# Design review: a minibinder against a Roseobacteraceae GNAT acetyltransferase

The target was an acetyltransferase (GNAT) family protein from Roseobacteraceae.

Target sequence: MSLSIRPISTEAALDLRHAVLWPDHPRDFSRVDQDDSATHFGAFQGDDLVCVVSLFNTPQGVQLRKFATLPQWQGQGIGSRMLRHVLYQFSDAPRIFLDARSEASGLYQRFGFRIYEDGVIKNGRPYCRMERLNQSVS

Starting binder sequence: RNPAAIDDAEFERLMRRLRARMARDPGFARRFYREFEAAEERMAQLQEAFSPEEDYRDLLKHFAWYFLN

Backbone model:
């Protein structure tokens, strides 16, 4: 009913990643190398964490990764609300970038991302590389 | 333990062990490929944004460690 979005700990992000991606494998499958230096956000329906995303500082900009929503909560606009929140919190970042499945690129384009590399194939699947530039920071 | 955090030298050693085990045990190799491909598919289908190169590498580190230990 009421959705709230706020920063969360690495451990909370791992719990949701595990539930979405690796329910039949150890929770540690959810860990990435730089989790402790990343910024994580969670979307909560009441007290239930239902969506997560992580932002990593890299030499190429702020990379958005591990963006996932529990299956039963997908298709309800939660991803859009999360993305809006993240972009507001990172409004001063010169560059935010991500890779997305090609069929998901429309979401990011509506939020000001542009495709800078299309037709990237990984394991037989097409991906788009997308970026959003903040021109007032250079 | 976080296998995704192992350095390049340790990762190379892990990959050599994995390849050797796969070469001598075709059943192990088939099971590894089946499960890894299913996990990669789940990752690709269930994430709205991810890093194909970094996520694939992290996943491979986790799967290799899990299957060998």
């Amino acid at each position: 009913m009421s959705l709230s979005i706020r920063p969360i700990s690495t451990e909370a992000a791992l719990d949701l990643r595990h539930a979405v991606l690796w329910p039949d494998h150890p929770r540690d499958f959810s860990r990435v190398d730089q989790d402790d230096s990343a910024t994580h956000f969670g979307a909560f329906q009441g007290d239930d964490l239902v969506c997560v995303v992580s932002l990593f500082n890299t030499p190429q900009g702020v990379q958005l990764r591990k963006f996932a929503t529990l299956p039963q909560w997908q298709g309800q606009g939660i991803g859009s609300r999360m993305l809006r929140h993240v972009l507001y919190q990172f409004s001063d970042a010169p560059r935010i970038f991500l890779d997305a499945r090609s069929e998901a690129s429309g979401l990011y384009q509506r939020f000001g991302f542009r495709i800078y590399e299309d037709g990237v194939i990984k394991n037989g699947r097409p991906y788009c590389r997308m970026e959003r530039l903040n021109q007032s920071v250079s | 333990r976080n296998p995704a955090a192992i350095d390049d030298a340790e990762f190379e050693r892990l990959m050599r062990r994995l390849r050797a085990r796969m070469a001598r045990d075709p059943g192990f190799a088939r099971r590894f490929y089946r499960e890894f491909e299913a996990a990669e598919e789940r990752m690709a289908q269930l994430q709205e944004a991810f890093s194909p190169e970094e996520d694939y590498r992290d996943l491979l580190k986790h799967f290799a460690w899990y299957f060998l230990n």

All structures and binding effects here were predicted by computation, and none was measured.

## 1. Tyrosine in place of Phe50

With tyrosine in place of Phe50, the binder was predicted to bind about as tightly as the starting design, which served as the template. This loop residue kept its backbone hydrogen bond with target Asp99 and added packing and a hydrogen bond to target Tyr127. The additions brought no evident benefit, and the template was retained.

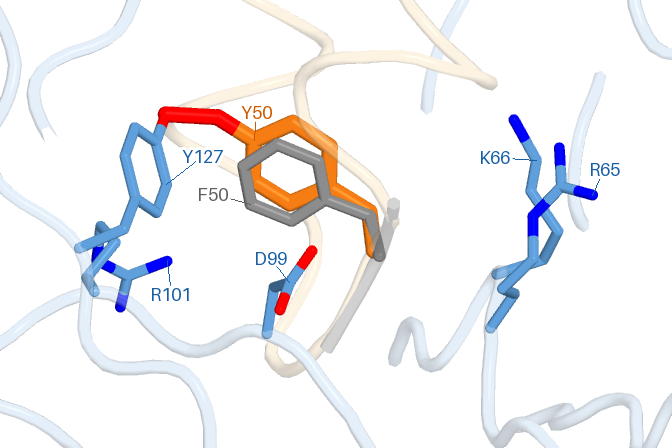
Tyrosine (orange) in place of binder Phe50 (gray), with target Asp99 and Tyr127 among the residues in blue. Each close-up shows one of several predicted models, with close polar atoms joined by dashes; the text goes by what most predictions agree on, which may be fewer bonds.

## 2. Threonine in place of Ala49

Threonine in place of Ala49 left predicted binding about the same. The loop alanine had formed backbone hydrogen bonds with target Lys66 and Phe67 and rested against Phe67 and Leu98. The branched threonine engaged only Phe67, but binder Glu48 gained contacts with target Ala68 and Thr69, perhaps compensating. Alanine stayed.

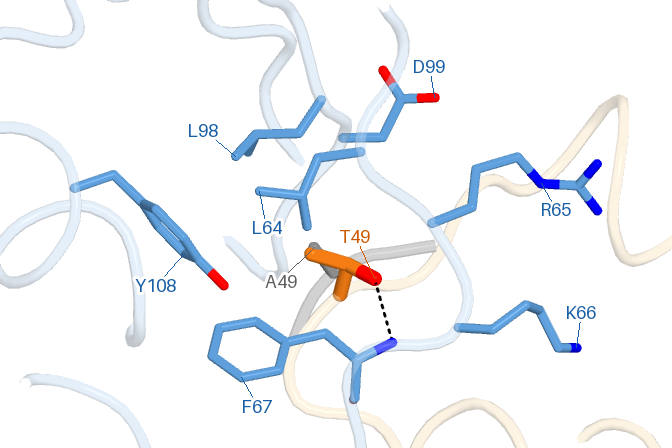
Threonine in place of binder Ala49, near target Lys66, Phe67 and Leu98.

## 3. Asparagine in place of Leu46

The candidate with asparagine in place of Leu46 roughly matched the template in predicted affinity and was set aside. Both side chains leaned on target Val20 from the binder's second helix, suggesting that this contact did not require a strongly hydrophobic partner.

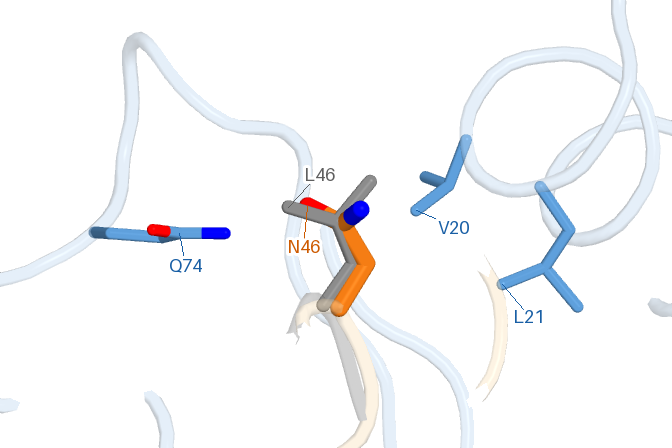
Asparagine in place of binder Leu46, with target Val20, Leu21 and Gln74.

## 4. Leucine in place of Phe63

Predicted binding held steady with leucine in place of Phe63. From the binder's third helix, phenylalanine had touched target His25 and Phe29. Leucine kept a hydrophobic contact with Phe29, while binder Tyr66 picked up His25, which may have covered the loss. The change was not carried forward.

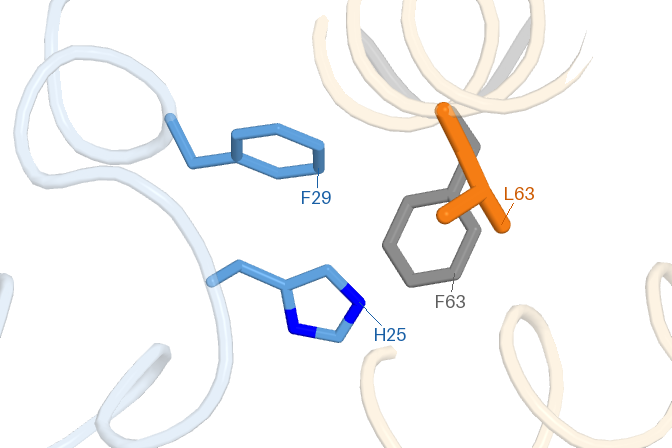
Leucine in place of binder Phe63, beside target His25 and Phe29.

## 5. Valine in place of Phe63

With valine in place of Phe63, the binder was predicted to bind more weakly, so phenylalanine stayed. The complex could not be modelled reliably, leaving the new contacts unknown. Since leucine was tolerated, the missing ring was an unlikely cause. Valine may have been too short to reach target Phe29, and its branching near the backbone also suits helices less well.

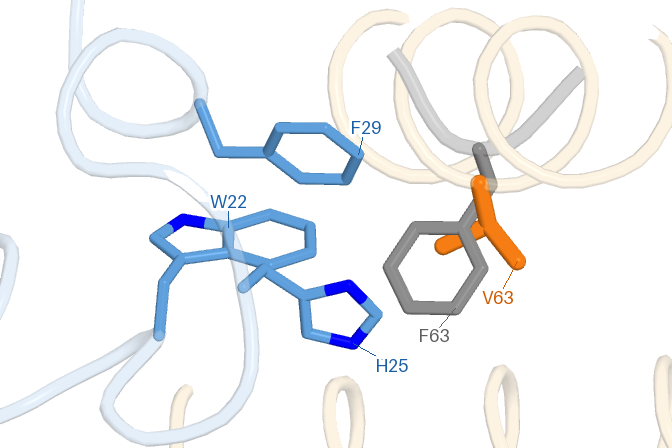
Valine in place of binder Phe63, with target Trp22, His25 and Phe29.

## 6. Proline in place of Glu48

Proline in place of Glu48 weakened predicted binding and was dropped. The loop glutamate had lain against target Phe67 and used its backbone to hydrogen-bond with target Phe67 and Tyr108. No dependable arrangement emerged for this candidate. Proline lacks an amide hydrogen and restricts the backbone, so it plausibly disrupted that pairing.

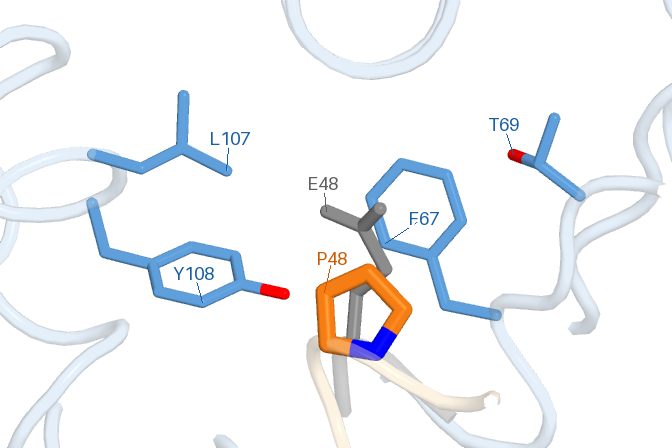
Proline in place of binder Glu48, with target Phe67 and Tyr108.

## 7. Tryptophan in place of Asp55

The candidate carrying tryptophan in place of Asp55 was predicted to bind more weakly and was not kept. Aspartate, in the third helix, had formed salt bridges with target Arg65 and Lys66. The tryptophan's placement was uncertain, but a bulky neutral ring could not have supplied the same charge pairing.

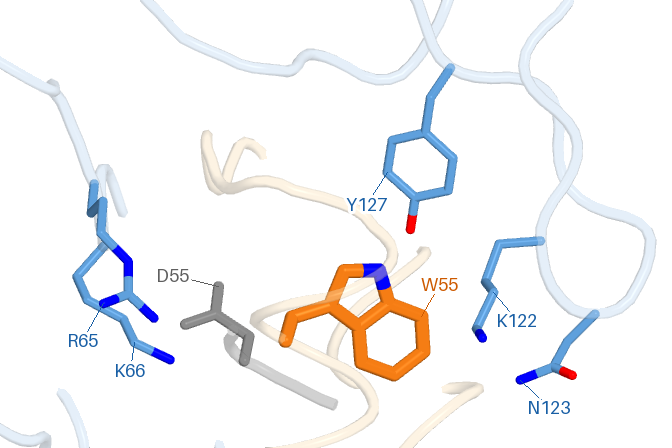
Tryptophan in place of binder Asp55, with target Arg65, Lys66 and Tyr127.

## 8. Glutamine in place of Glu54

With glutamine in place of Glu54, the binder was predicted to bind more tightly, and this candidate became the template. The third-helix glutamate had formed a salt bridge with target Arg65. Glutamine instead packed against that arginine and hydrogen-bonded to target Gln63. Binder Asp55 and Asp58 already paired with the arginine, so a neutral amide may have been more useful than another nearby acid.

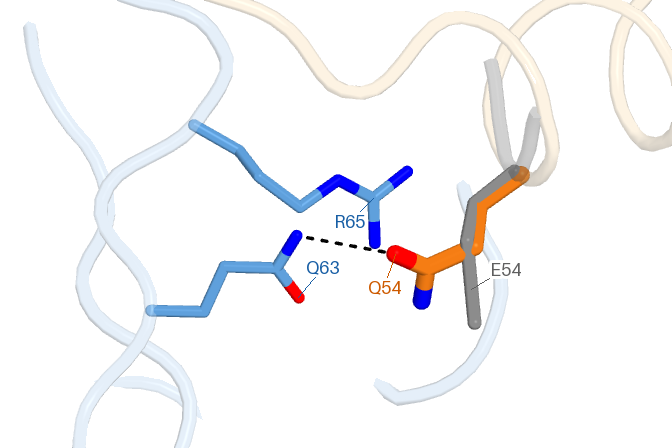
Glutamine in place of binder Glu54, beside target Gln63 and Arg65.

## 9. Methionine in place of Asn2

Methionine in place of Asn2 made little difference to predicted affinity and was left out. Asparagine, in the binder's N-terminal loop, had rested on target Arg31, whereas methionine only grazed target Asp28. Shifts elsewhere may have offset each other: binder Glu48 gained a salt bridge with target Arg101, but binder Ala4 left target Val32, and binder Asp58 approached the like-charged target Asp33.

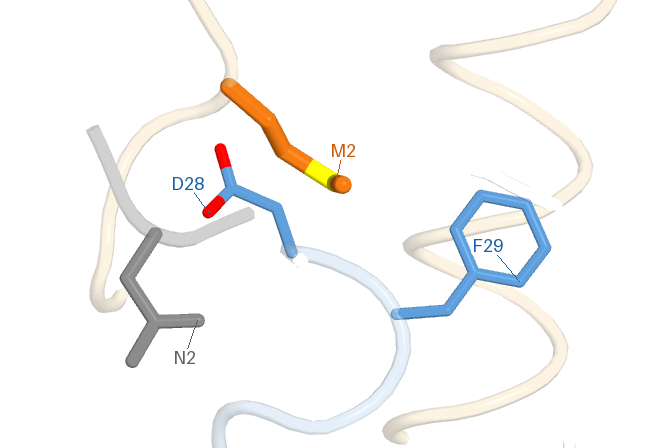
Methionine in place of binder Asn2 near target Asp28 and Phe29, with the old binder overlaid on the new pose.

## 10. Tryptophan in place of Gln47

Predicted binding weakened with tryptophan in place of Gln47, and the template stood. The loop glutamine had touched target Leu21 and Lys66 and hydrogen-bonded to the lysine. Tryptophan kept the packing, extended it to target Arg17 and Ala68, and made a backbone hydrogen bond to target Arg101. It lost the bond to Lys66, however, suggesting that a polar partner for the lysine mattered more than added surface.

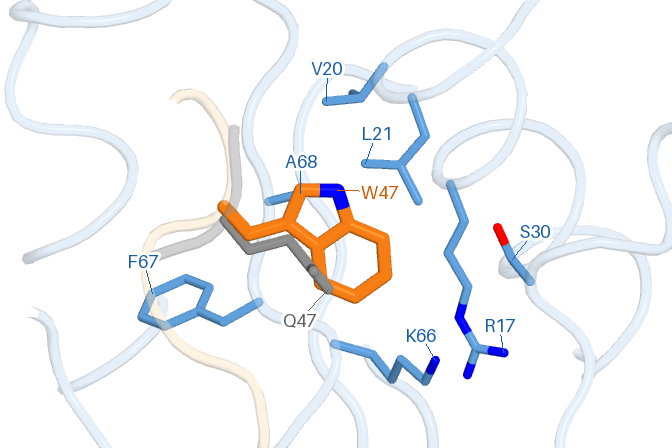
Tryptophan in place of binder Gln47, among target Arg17, Leu21, Lys66 and Ala68.

## 11. Aspartate in place of Glu41

The binder with aspartate in place of Glu41 was predicted to bind much as the template did. Either acid formed a salt bridge from the second helix to target Arg125, so the shorter side chain appeared sufficient. Glutamate was retained.

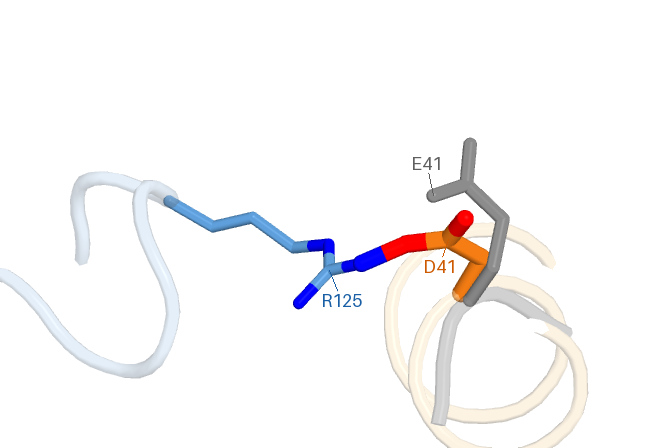
Aspartate in place of binder Glu41, beside target Arg125.

## 12. Lysine in place of Arg42

Lysine in place of Arg42 had no clear effect on predicted binding and was not adopted. The second-helix arginine had hydrogen-bonded to the backbone of target Val20 and Leu21. Lysine, also a long, positively charged donor, kept the bond to Leu21 and packed against it, apparently filling the same role.

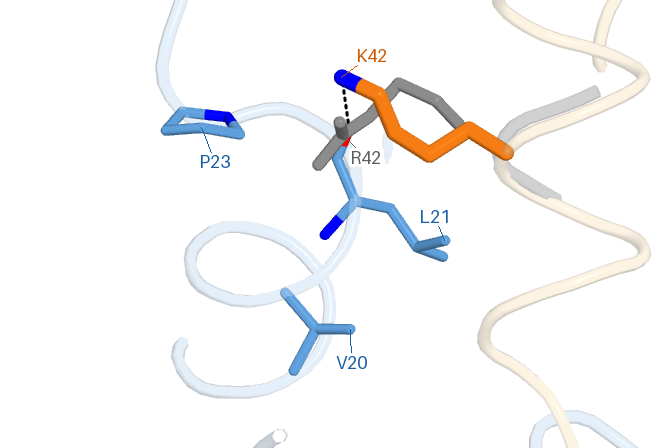
Lysine in place of binder Arg42, with target Val20, Leu21 and Pro23.

## 13. Glycine in place of Asp55

With glycine in place of Asp55, the candidate was predicted to bind far more weakly and was discarded. It yielded no trustworthy model of the complex. Glycine, like tryptophan, removed the charge that had paired with target Arg65 and Lys66, pointing to those salt bridges as important. Its flexibility may also have loosened the helix.

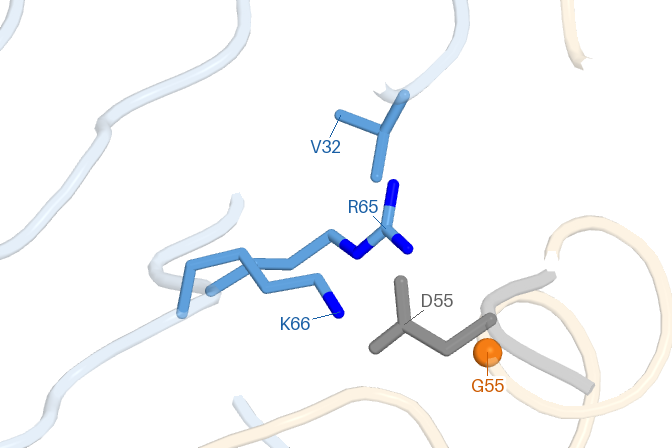
Glycine in place of binder Asp55, with target Val32, Arg65 and Lys66.

## 14. Arginine in place of Gln47

Predicted affinity fell sharply with arginine in place of Gln47, and the change was rejected. Glutamine had hydrogen-bonded to target Lys66, but the new contacts could not be assigned with confidence. Repulsion between arginine and that lysine was a reasonable explanation.

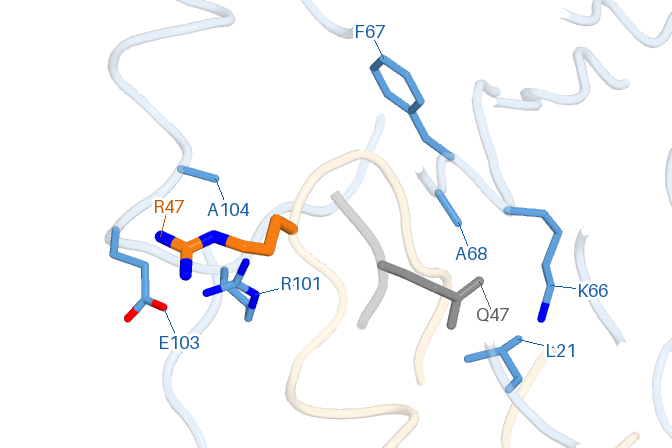
Arginine in place of binder Gln47, overlaid on the earlier design's pose, with target Leu21, Lys66 and Arg101.

## 15. Arginine in place of Gln45 and tyrosine in place of Phe50

This candidate combined arginine in place of Gln45 with tyrosine in place of Phe50 and was predicted to bind more tightly. Both changes entered the template.

At position 45, in the second helix, old and new residues alike only brushed target Arg101. The tyrosine kept the backbone bond with target Asp99 and added packing against target Tyr127. Binder Ser51 gained a hydrogen bond and packing with target Asp99. Meanwhile, binder Ala49 lost its backbone bonds to target Lys66 and Phe67, and binder Ala39 left target Trp22.

Tyrosine alone had been neutral on an earlier template, and arginine was never tried alone, so neither could be credited separately.

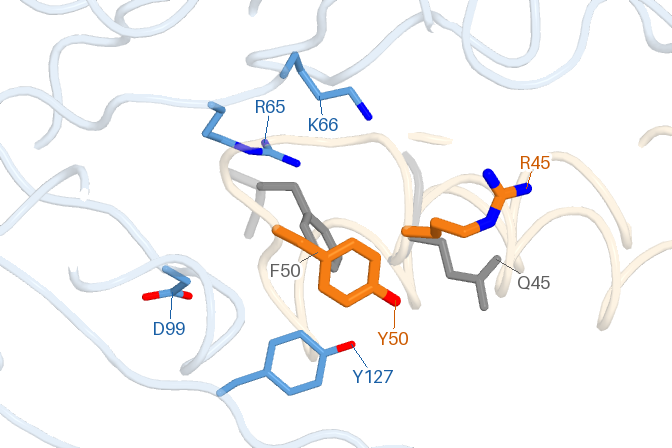
The candidate with tyrosine in place of Phe50 and arginine in place of Gln45, shown with target Arg65, Lys66, Asp99 and Tyr127.

## 16. Leucine in place of Arg42

Leucine in place of Arg42 gave a binder predicted to bind more weakly, so arginine stayed. Leucine still touched target Leu21 but lost the hydrogen bonds to the backbone of target Val20 and Leu21. Together with the tolerance for lysine, this suggested a need for a hydrogen-bond donor. Binder Glu53 also came close to target Asp99, possibly adding repulsion.

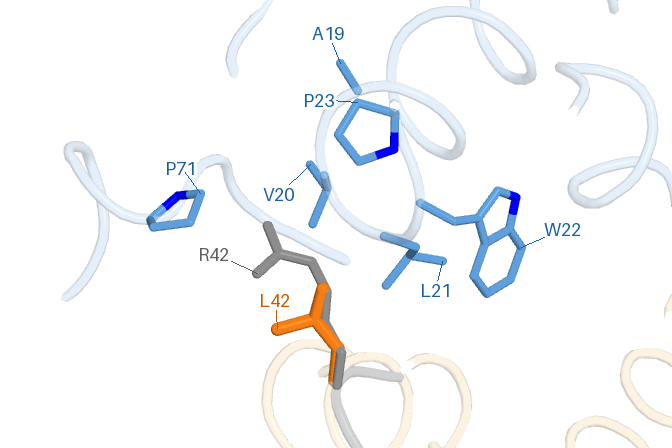
Leucine in place of binder Arg42, near target Val20, Leu21 and Pro23.

## 17. Aspartate in place of Gln47

The candidate with aspartate in place of Gln47 was predicted to bind more tightly and became the template. Aspartate gave up the contact with target Leu21, but formed a salt bridge with target Lys66 and a hydrogen bond to the backbone of target Phe67. A preference for a small acid beside the lysine would also fit the weaker predictions for tryptophan and arginine.

Other shifts may have contributed. Binder Glu48 gained a salt bridge with target Arg101, and binder Arg42 and Ala49 met target Pro23 and Leu64, respectively, although binder Tyr50 lost its backbone bond with target Asp99.

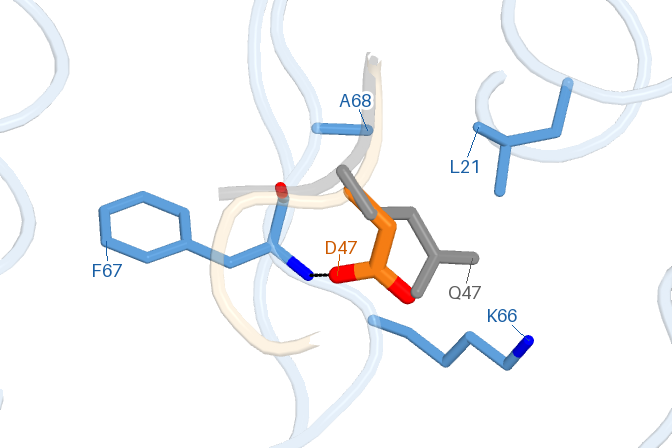
Aspartate in place of binder Gln47, with target Leu21, Lys66 and Phe67.

## 18. Tryptophan in place of Tyr66

Tryptophan in place of Tyr66 left predicted binding essentially unchanged. Both rings lay against target Pro26 and Phe29 from the third helix. The larger one also reached target His25, to no apparent advantage, and tyrosine was kept.

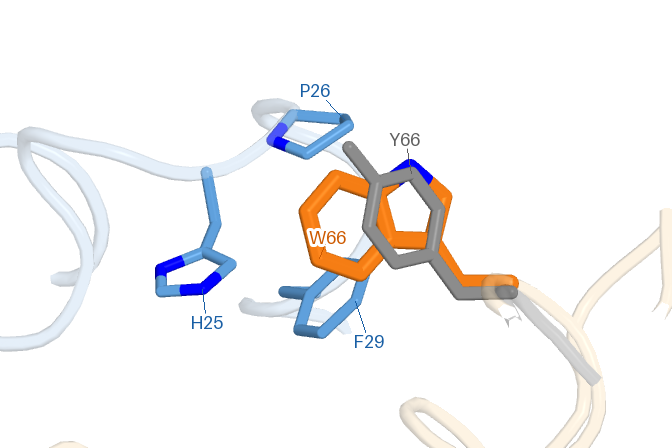
Tryptophan in place of binder Tyr66, beside target His25, Pro26 and Phe29.

## The best design and what the predictions favored

Candidate 17 was the best overall and was predicted to bind far more tightly than the starting design. It carried arginine in place of Gln45, aspartate in place of Gln47, tyrosine in place of Phe50 and glutamine in place of Glu54.

Final binder sequence: RNPAAIDDAEFERLMRRLRARMARDPGFARRFYREFEAAEERMARLDEAYSPEQDYRDLLKHFAWYFLN

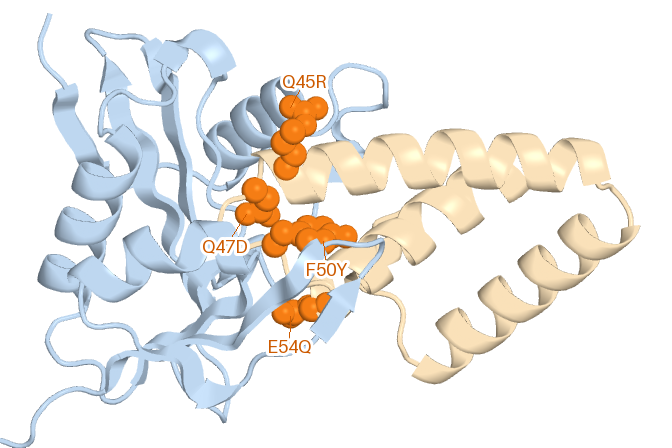
The final complex, with the target in pale blue, the binder in pale orange and side chains that differ from the start as orange spheres.

The predictions chiefly favored small acids facing target Arg65 and Lys66: binder Asp55 paired with both, and binder Asp47 with the lysine. At binder position 54, they preferred neutral glutamine, which reached target Gln63. Position 42 suited arginine or lysine, able to donate hydrogen bonds to the target backbone around Val20 and Leu21. Binder Arg45 and Tyr50 were supported only as a pair.

Against target Phe29, the models favored a hydrophobic residue as large as leucine or phenylalanine at binder position 63 and accepted either tyrosine or tryptophan at 66. Binder positions 2, 41, 46 and 49 each tolerated the one alternative tried.

The predictions argued against removing the binder's acid at 55, placing a bulky or positive side chain at 47, putting proline at 48, losing the donor at 42, or shortening 63 to valine.